User: My starting design is a nanobody against AmmeMemoRadiSam system protein B from Nitrososphaerota.

Target: MIIASSDFTHYEPNEFAHEQDKALIEPILDLDIEQFYKVLHEKNVTACGYGAIASTMVACKKLGATKGELLKYATSGDVMGDTSSVVGYGSIIFT

Nanobody: QVQLQESGGGLVQAGGSLRLSCAASGSVTSINTGGWYRQAPGKQREFVAISIRDVLNYAGSVKGRFTISRDNAKNTVYLQMNSLEPEDTAVYYCNVLLRGRDYWGQGTQVTVSA

Co-folded model of the target and the binder:
């Protein structure tokens, strides 16, 4: 069991952050590294935080994890109210 | 091919409640991620609520009043809207994510009168 907390989308409008992050979270939870990179490519994602997530996924698979469970997801816009430029963030347990 | 059909919109007085439904049909296996967005006249579309597996998140303006849910046996996503305010007036769109692809409904009008 490994808990990972990460930033996702940085400095985008809140709706865009939600759309981008939900699409990337799904393959993370499936520990599907190929699908994860496919989605990154299709959406032209450049956020550096997603690279660290990929490394964590690889390490967790080597340790015998088969899936991720999302514990939390929100954006700074959901909490602070400024929706014009947000940071998406969350935490995932790999089991 | 997947199609989404929203229903449950309409005209309601402030303080009232509506329940929106978004039924998915076609090549649908299961819905793990679904959400609701809305667009008021003259404004950009904004996030309302999302369900990612069992994790729920809401826009601050609707938190405590709206509840998103899913019924995977019916391939349907719901939005329960309570304590409606005139500012909630918009076209509401459902969205589901199926294996990295977004599908959108055509929208349902919600009008909240004072």

How does it sit on the target?

Expert: The prediction finds no reliable placement for it. All structures and outcomes here are computed, not measured. Numbering is sequential along each chain, not by an antibody scheme.

User: What does p.Gly100Tyr do in the nanobody's CDR3?

Expert: Gly100 has no established contacts, since there is no settled pose. The variant ranks higher and becomes the best design so far. Tyr100 rests against target Glu26, Pro27 and Gln35 and hydrogen-bonds to Asp30. Its ring and hydroxyl probably supply an anchor that glycine cannot.

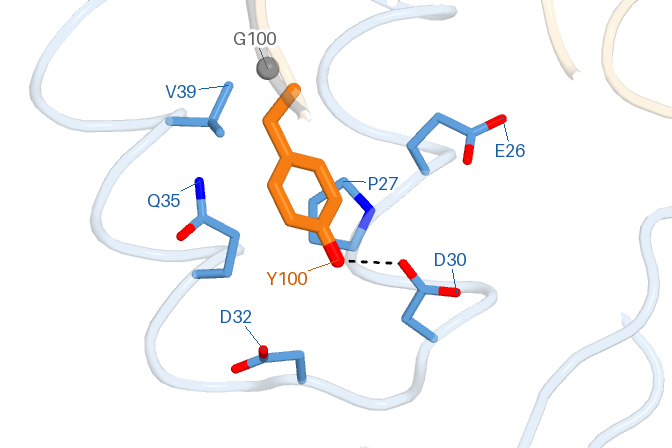
The p.Gly100Tyr site near target Glu26, Pro27, Asp30 and Gln35, with the old side chain gray, the new one orange and target residues blue. Dashes in these pictures mark polar contacts in a single prediction; the text counts only contacts that most of the models share.

User: Asn95 in CDR3 hydrogen-bonds to target Lys22. What about p.Asn95Phe?

Expert: Computed binding goes down sharply, so Asn95 stays. The nanobody loses its defined placement. Phenylalanine cannot accept that hydrogen bond and may crowd the lysine.

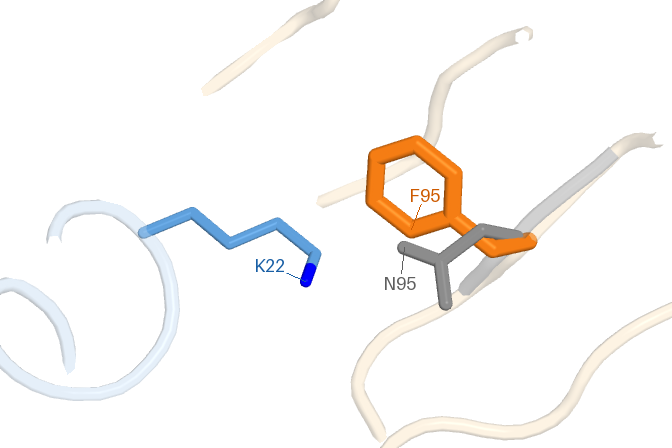
The p.Asn95Phe mutation laid onto the earlier pose, beside target Lys22.

User: Ile50 in CDR2 lies against that same lysine. How does p.Ile50Glu fare?

Expert: It is computed to be favorable and is carried forward. Glu50 touches and hydrogen-bonds to target His18. Binder Thr33 now meets target Glu26, and binder Tyr37 hydrogen-bonds to target Lys22 and the Glu19 backbone. Binder Val55 loses target Leu71 and Lys72, and binder Asn57 loses its bond to His18. An acid plausibly suits this polar patch, though the shifted contacts may also contribute.

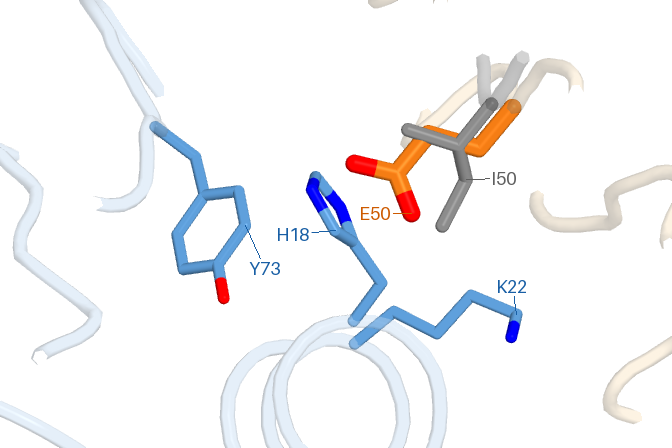
The p.Ile50Glu site with target His18, Lys22 and Tyr73.

User: And p.Gly35Trp in CDR1, where the glycine only grazes target Lys22?

Expert: This ranks far lower and is dropped. No dependable pose remains, probably because there is no room for so large a ring.

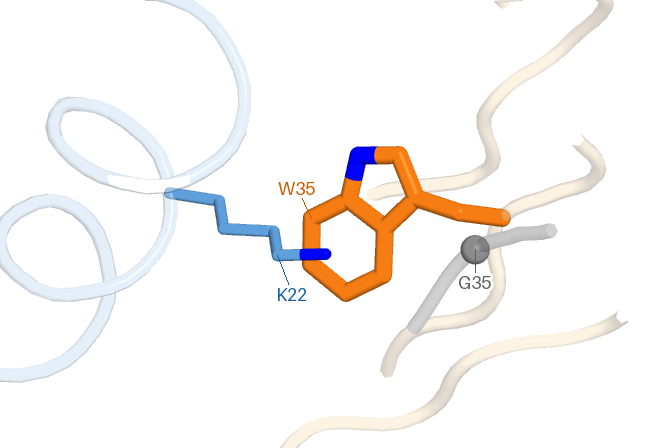
The p.Gly35Trp site beside target Lys22.

User: Thr33 in CDR1 touches target Lys22 and Glu26, hydrogen-bonding to the latter. What happens with p.Thr33Gly?

Expert: The variant is expected to be a weaker binder, so Thr33 stays. Gly33 merely brushes Lys22. Binder Asn32 and Leu97 pick up contact with Glu26, but apparently cannot make up for threonine's hydroxyl and bulk.

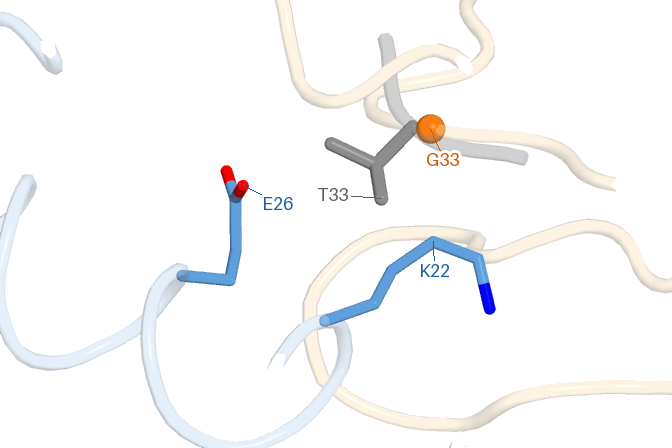
The p.Thr33Gly site with target Lys22 and Glu26.

User: What about p.Glu50Leu/p.Arg53Asn? Glu50 bonds to target His18, while Arg53 in CDR2 touches target Leu29 and forms salt bridges with Glu26 and Asp30.

Expert: The pair is computed to be strongly unfavorable and is discarded. The pose becomes uncertain. Removing two charged groups with target partners is a likely cause, but their shares cannot be separated.

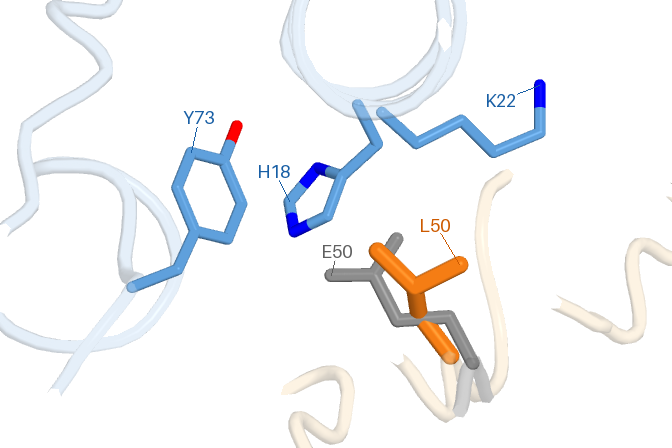
The p.Glu50Leu site with target His18, Lys22 and Tyr73.

User: In CDR2, Val55 touches target Leu70, and Tyr58 has no consistent partner. What does p.Val55Tyr/p.Tyr58His do?

Expert: Computed binding goes up, making this the best design so far. Tyr55 lies along the target strand from Leu70 to Tyr73 and hydrogen-bonds to the Tyr73 backbone. His58 also lacks a regular partner, and binder Leu97 gains contact with target Glu26. Wider coverage of the strand is a plausible explanation, though neither mutation is tested alone.

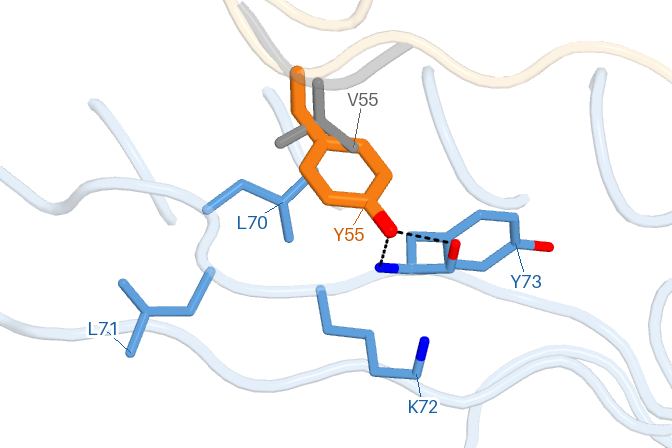
The p.Val55Tyr site with target Leu70, Leu71, Lys72 and Tyr73.

User: How about p.Asn32Phe/p.Glu50Thr/p.Arg53Tyr/p.Tyr55Glu?

Expert: Asn32 in CDR1 skims target Glu26, Glu50 bonds to target His18, Arg53 pairs with target Glu26 and Asp30, and Tyr55 covers the strand. The variant ranks much lower and is set aside, with no trustworthy placement. Giving up three established contacts together probably explains it, without singling out any one.

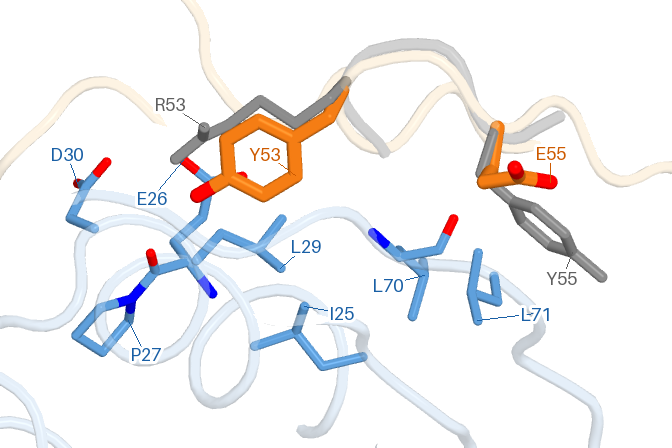
The p.Tyr55Glu and p.Arg53Tyr mutations laid onto the earlier pose, near target Glu26, Leu29, Asp30, Leu70 and Leu71.

User: Asp102 in CDR3 forms a salt bridge with target Lys43 but sits near the like-charged Glu19. What about p.Asp102Asn?

Expert: The ranking is about level, so the best design so far keeps Asp102. Asn102 touches Glu19 and hydrogen-bonds to Lys43. Binder Glu50 gains a salt bridge to target Lys22, while binder Asn95 loses its bond there. Relief from repulsion may roughly offset the lost pairing with Lys43.

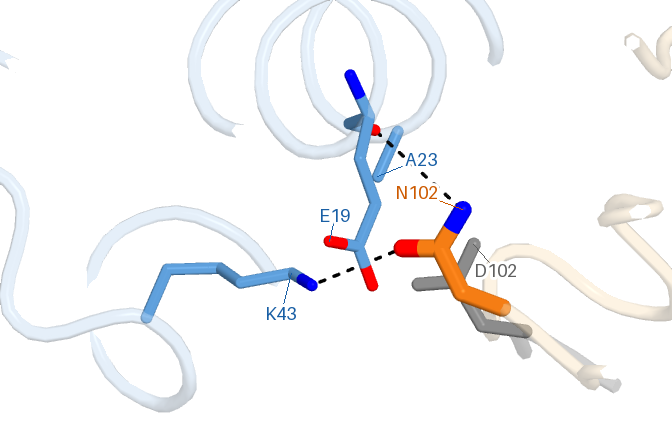
The p.Asp102Asn site with target Glu19, Ala23 and Lys43.

User: And p.Tyr100Arg, replacing the ring that meets target Glu26, Pro27, Asp30 and Gln35?

Expert: It is computed to be unfavorable, and Tyr100 is retained. Arg100 hydrogen-bonds to Gln35 and forms a salt bridge with target Glu42, but approaches the positive target Lys38. That seems a poor trade for the ring's contacts and the bond to Asp30.

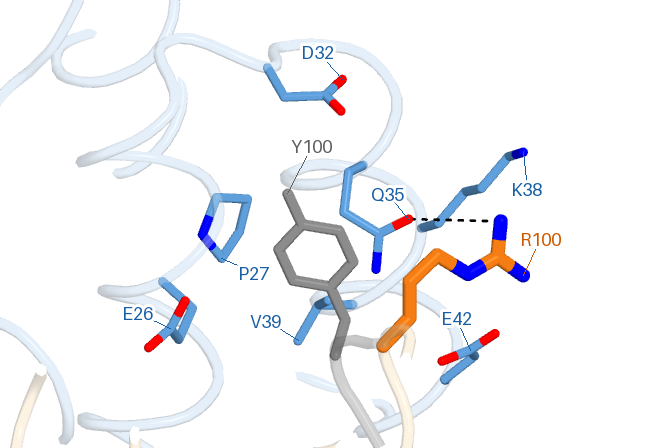
The p.Tyr100Arg site with target Glu26, Pro27, Gln35, Lys38 and Glu42.

User: What does p.Glu50Asp/p.Leu56Pro/p.Asn57Thr/p.Asp102Asn do?

Expert: Glu50 bonds to target His18, and Asp102 lies between target Glu19 and Lys43. In CDR2, Leu56 has no lasting contact and Asn57 bonds to the target Tyr73 backbone. The variant is expected to be a stronger binder, and all four mutations are carried forward.

Asp50 forms a salt bridge with target Lys22, Thr57 leans on Tyr73, and Pro56 has no regular partner. Asn102 hydrogen-bonds to Lys43 and the Glu19 backbone. Binder Arg101 gains a salt bridge to target Glu42, while binder Thr33 loses some contact with target Glu26. Better charge matching may help, but p.Asp102Asn alone is neutral, so the gain belongs to the combination.

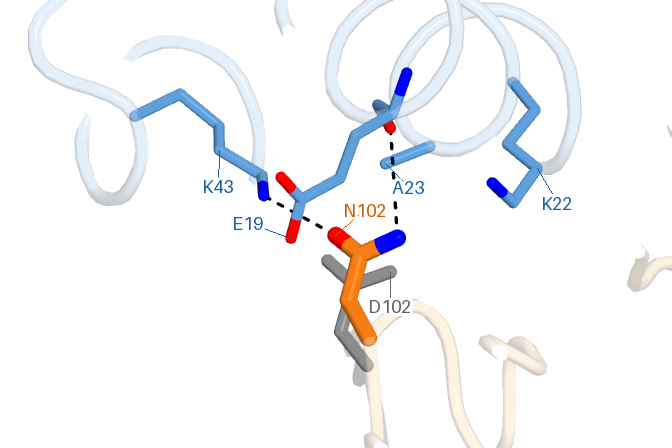
The p.Asp102Asn site with target Glu19, Lys22, Ala23 and Lys43.

User: Tyr55 covers the target strand and bonds to its backbone. What about p.Tyr55Phe?

Expert: Computed binding is essentially unchanged, and Tyr55 stays. Phe55 touches the same stretch, Leu70 to Tyr73, without the hydrogen bond. This suggests the ring matters more than the hydroxyl.

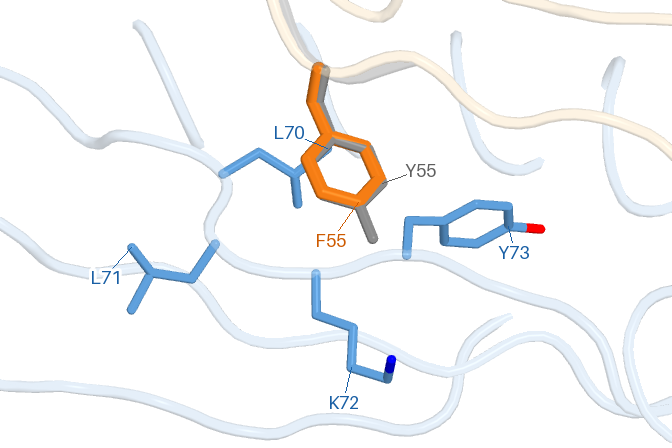
The p.Tyr55Phe site with target Leu70, Leu71, Lys72 and Tyr73.

User: How does p.Tyr100Ser fare, given that tyrosine's contacts with target Glu26, Pro27, Asp30 and Gln35?

Expert: It ranks lower and is not kept. Ser100 only skims target Ala23, Pro27, Gln35 and Val39. Binder Arg101 loses its salt bridge, and binder Asn102 both hydrogen bonds. Serine is probably too short to fill the site or reach Asp30, and the ring may also steady the loop.

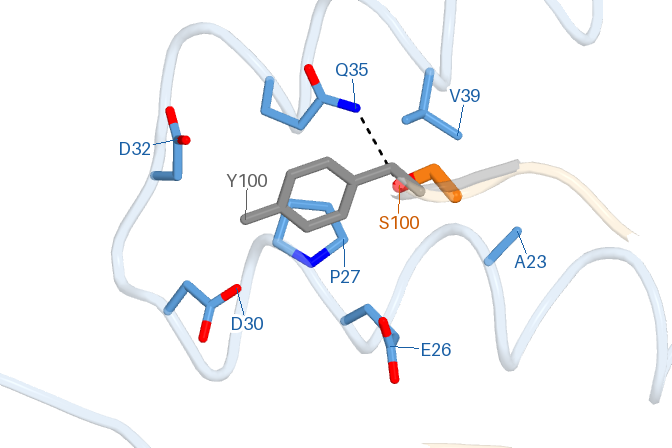
The p.Tyr100Ser site with target Ala23, Pro27, Asp30, Gln35 and Val39.

User: What about p.Arg53His/p.Tyr55Met/p.His58Asn/p.Asn95Tyr?

Expert: Arg53 pairs with target Glu26 and Asp30, Tyr55 lines the strand, His58 grazes target Asp78, and Asn95 bonds to target Lys22. Computed binding falls steeply, and none is adopted.

His53 hydrogen-bonds to Glu26 but forms neither salt bridge. Met55 misses target Leu71 and the backbone bond, Asn58 still grazes Asp78, and Tyr95 hardly reaches Lys22. Binder Thr33 and Tyr37 also lose contacts with that lysine. These losses likely add up, outweighing new bonds from binder Asn32 to target Glu26 and from Tyr37 to the target Glu15 backbone.

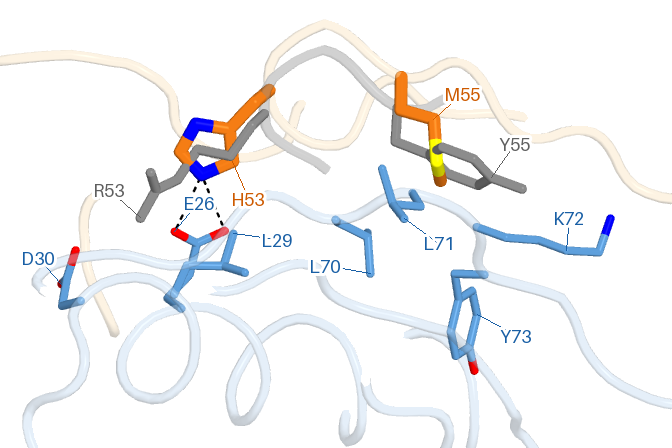
The p.Tyr55Met and p.Arg53His sites with target Glu26, Leu29, Asp30 and Leu70 to Tyr73.

User: And p.Asp50Arg/p.Arg53Phe/p.Tyr55Ala/p.Leu97Arg?

Expert: Asp50 and Arg53 hold their salt bridges, Tyr55 covers the strand, and Leu97 in CDR3 nestles against target Lys22, Ala23 and Glu26. The variant is expected to be a far weaker binder and is dropped. It has no clear pose. Two arginines near Lys22 could repel it, while the other mutations remove charge pairing and strand coverage, so the cause cannot be narrowed down.

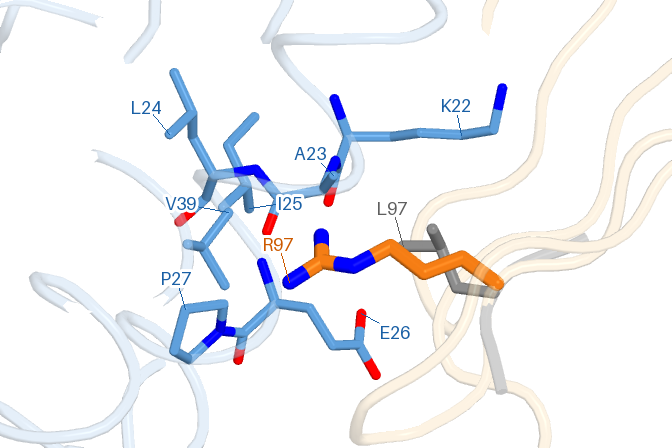
The p.Leu97Arg mutation laid onto the earlier pose, near target Lys22, Ala23 and Glu26.

User: Thr33 touches target Lys22 and bonds to Glu26, and Thr57 rests on target Tyr73. What does p.Thr33Ser/p.Thr57Ser do?

Expert: Computed binding goes down, so both threonines stay. Ser33 keeps the hydrogen bond and touches both partners, while Ser57 only brushes target His18 and Tyr73. Binder Asp50 fits less closely against Lys22, Arg101 loses its salt bridge, and Asn102 loses its backbone bond. The missing methyl groups may loosen the fit, though neither serine can be blamed alone.

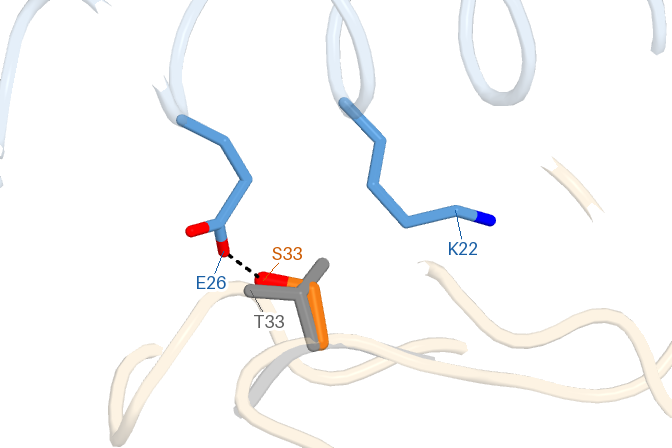
The p.Thr33Ser site with target Lys22 and Glu26.

User: Which design comes out best overall?

Expert: The one carrying p.Ile50Asp/p.Val55Tyr/p.Leu56Pro/p.Asn57Thr/p.Tyr58His/p.Gly100Tyr/p.Asp102Asn relative to the start. It ranks far higher than the starting design and has a confidently predicted interface.

Its sequence: QVQLQESGGGLVQAGGSLRLSCAASGSVTSINTGGWYRQAPGKQREFVADSIRDYPTHAGSVKGRFTISRDNAKNTVYLQMNSLEPEDTAVYYCNVLLRYRNYWGQGTQVTVSA

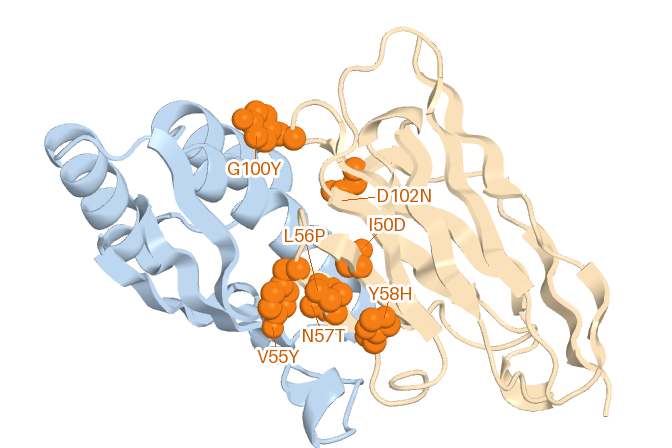
The whole final complex, with the target pale blue, the binder pale orange and side chains that differ from the start as orange spheres.

User: What does this target want from a binder?

Expert: The predictions favor surrounding target Lys22 with compact polar partners: an acid at binder position 50, Asn95 and Thr33, joined by framework Tyr37 and the nonpolar Ile52 and Leu97. Framework Phe47 and Trp104 cover target Glu15, His18 and Glu19.

They also favor two aromatic anchors: tyrosine at binder position 100, against target Pro27 and bonded to Asp30, and tyrosine or phenylalanine at 55, along the target's Leu70 to Tyr73 strand. Binder Arg53 complements target Glu26 and Asp30, although it is only ever replaced alongside other mutations. At the edge, binder Arg101 pairs with target Glu42, and position 102 accepts aspartate or asparagine.

The predictions argue against large rings at binder positions 35 and 95, glycine at 33, and serine or arginine at 100. They also disfavor combinations that strip away the acid at 50 or the arginine at 53.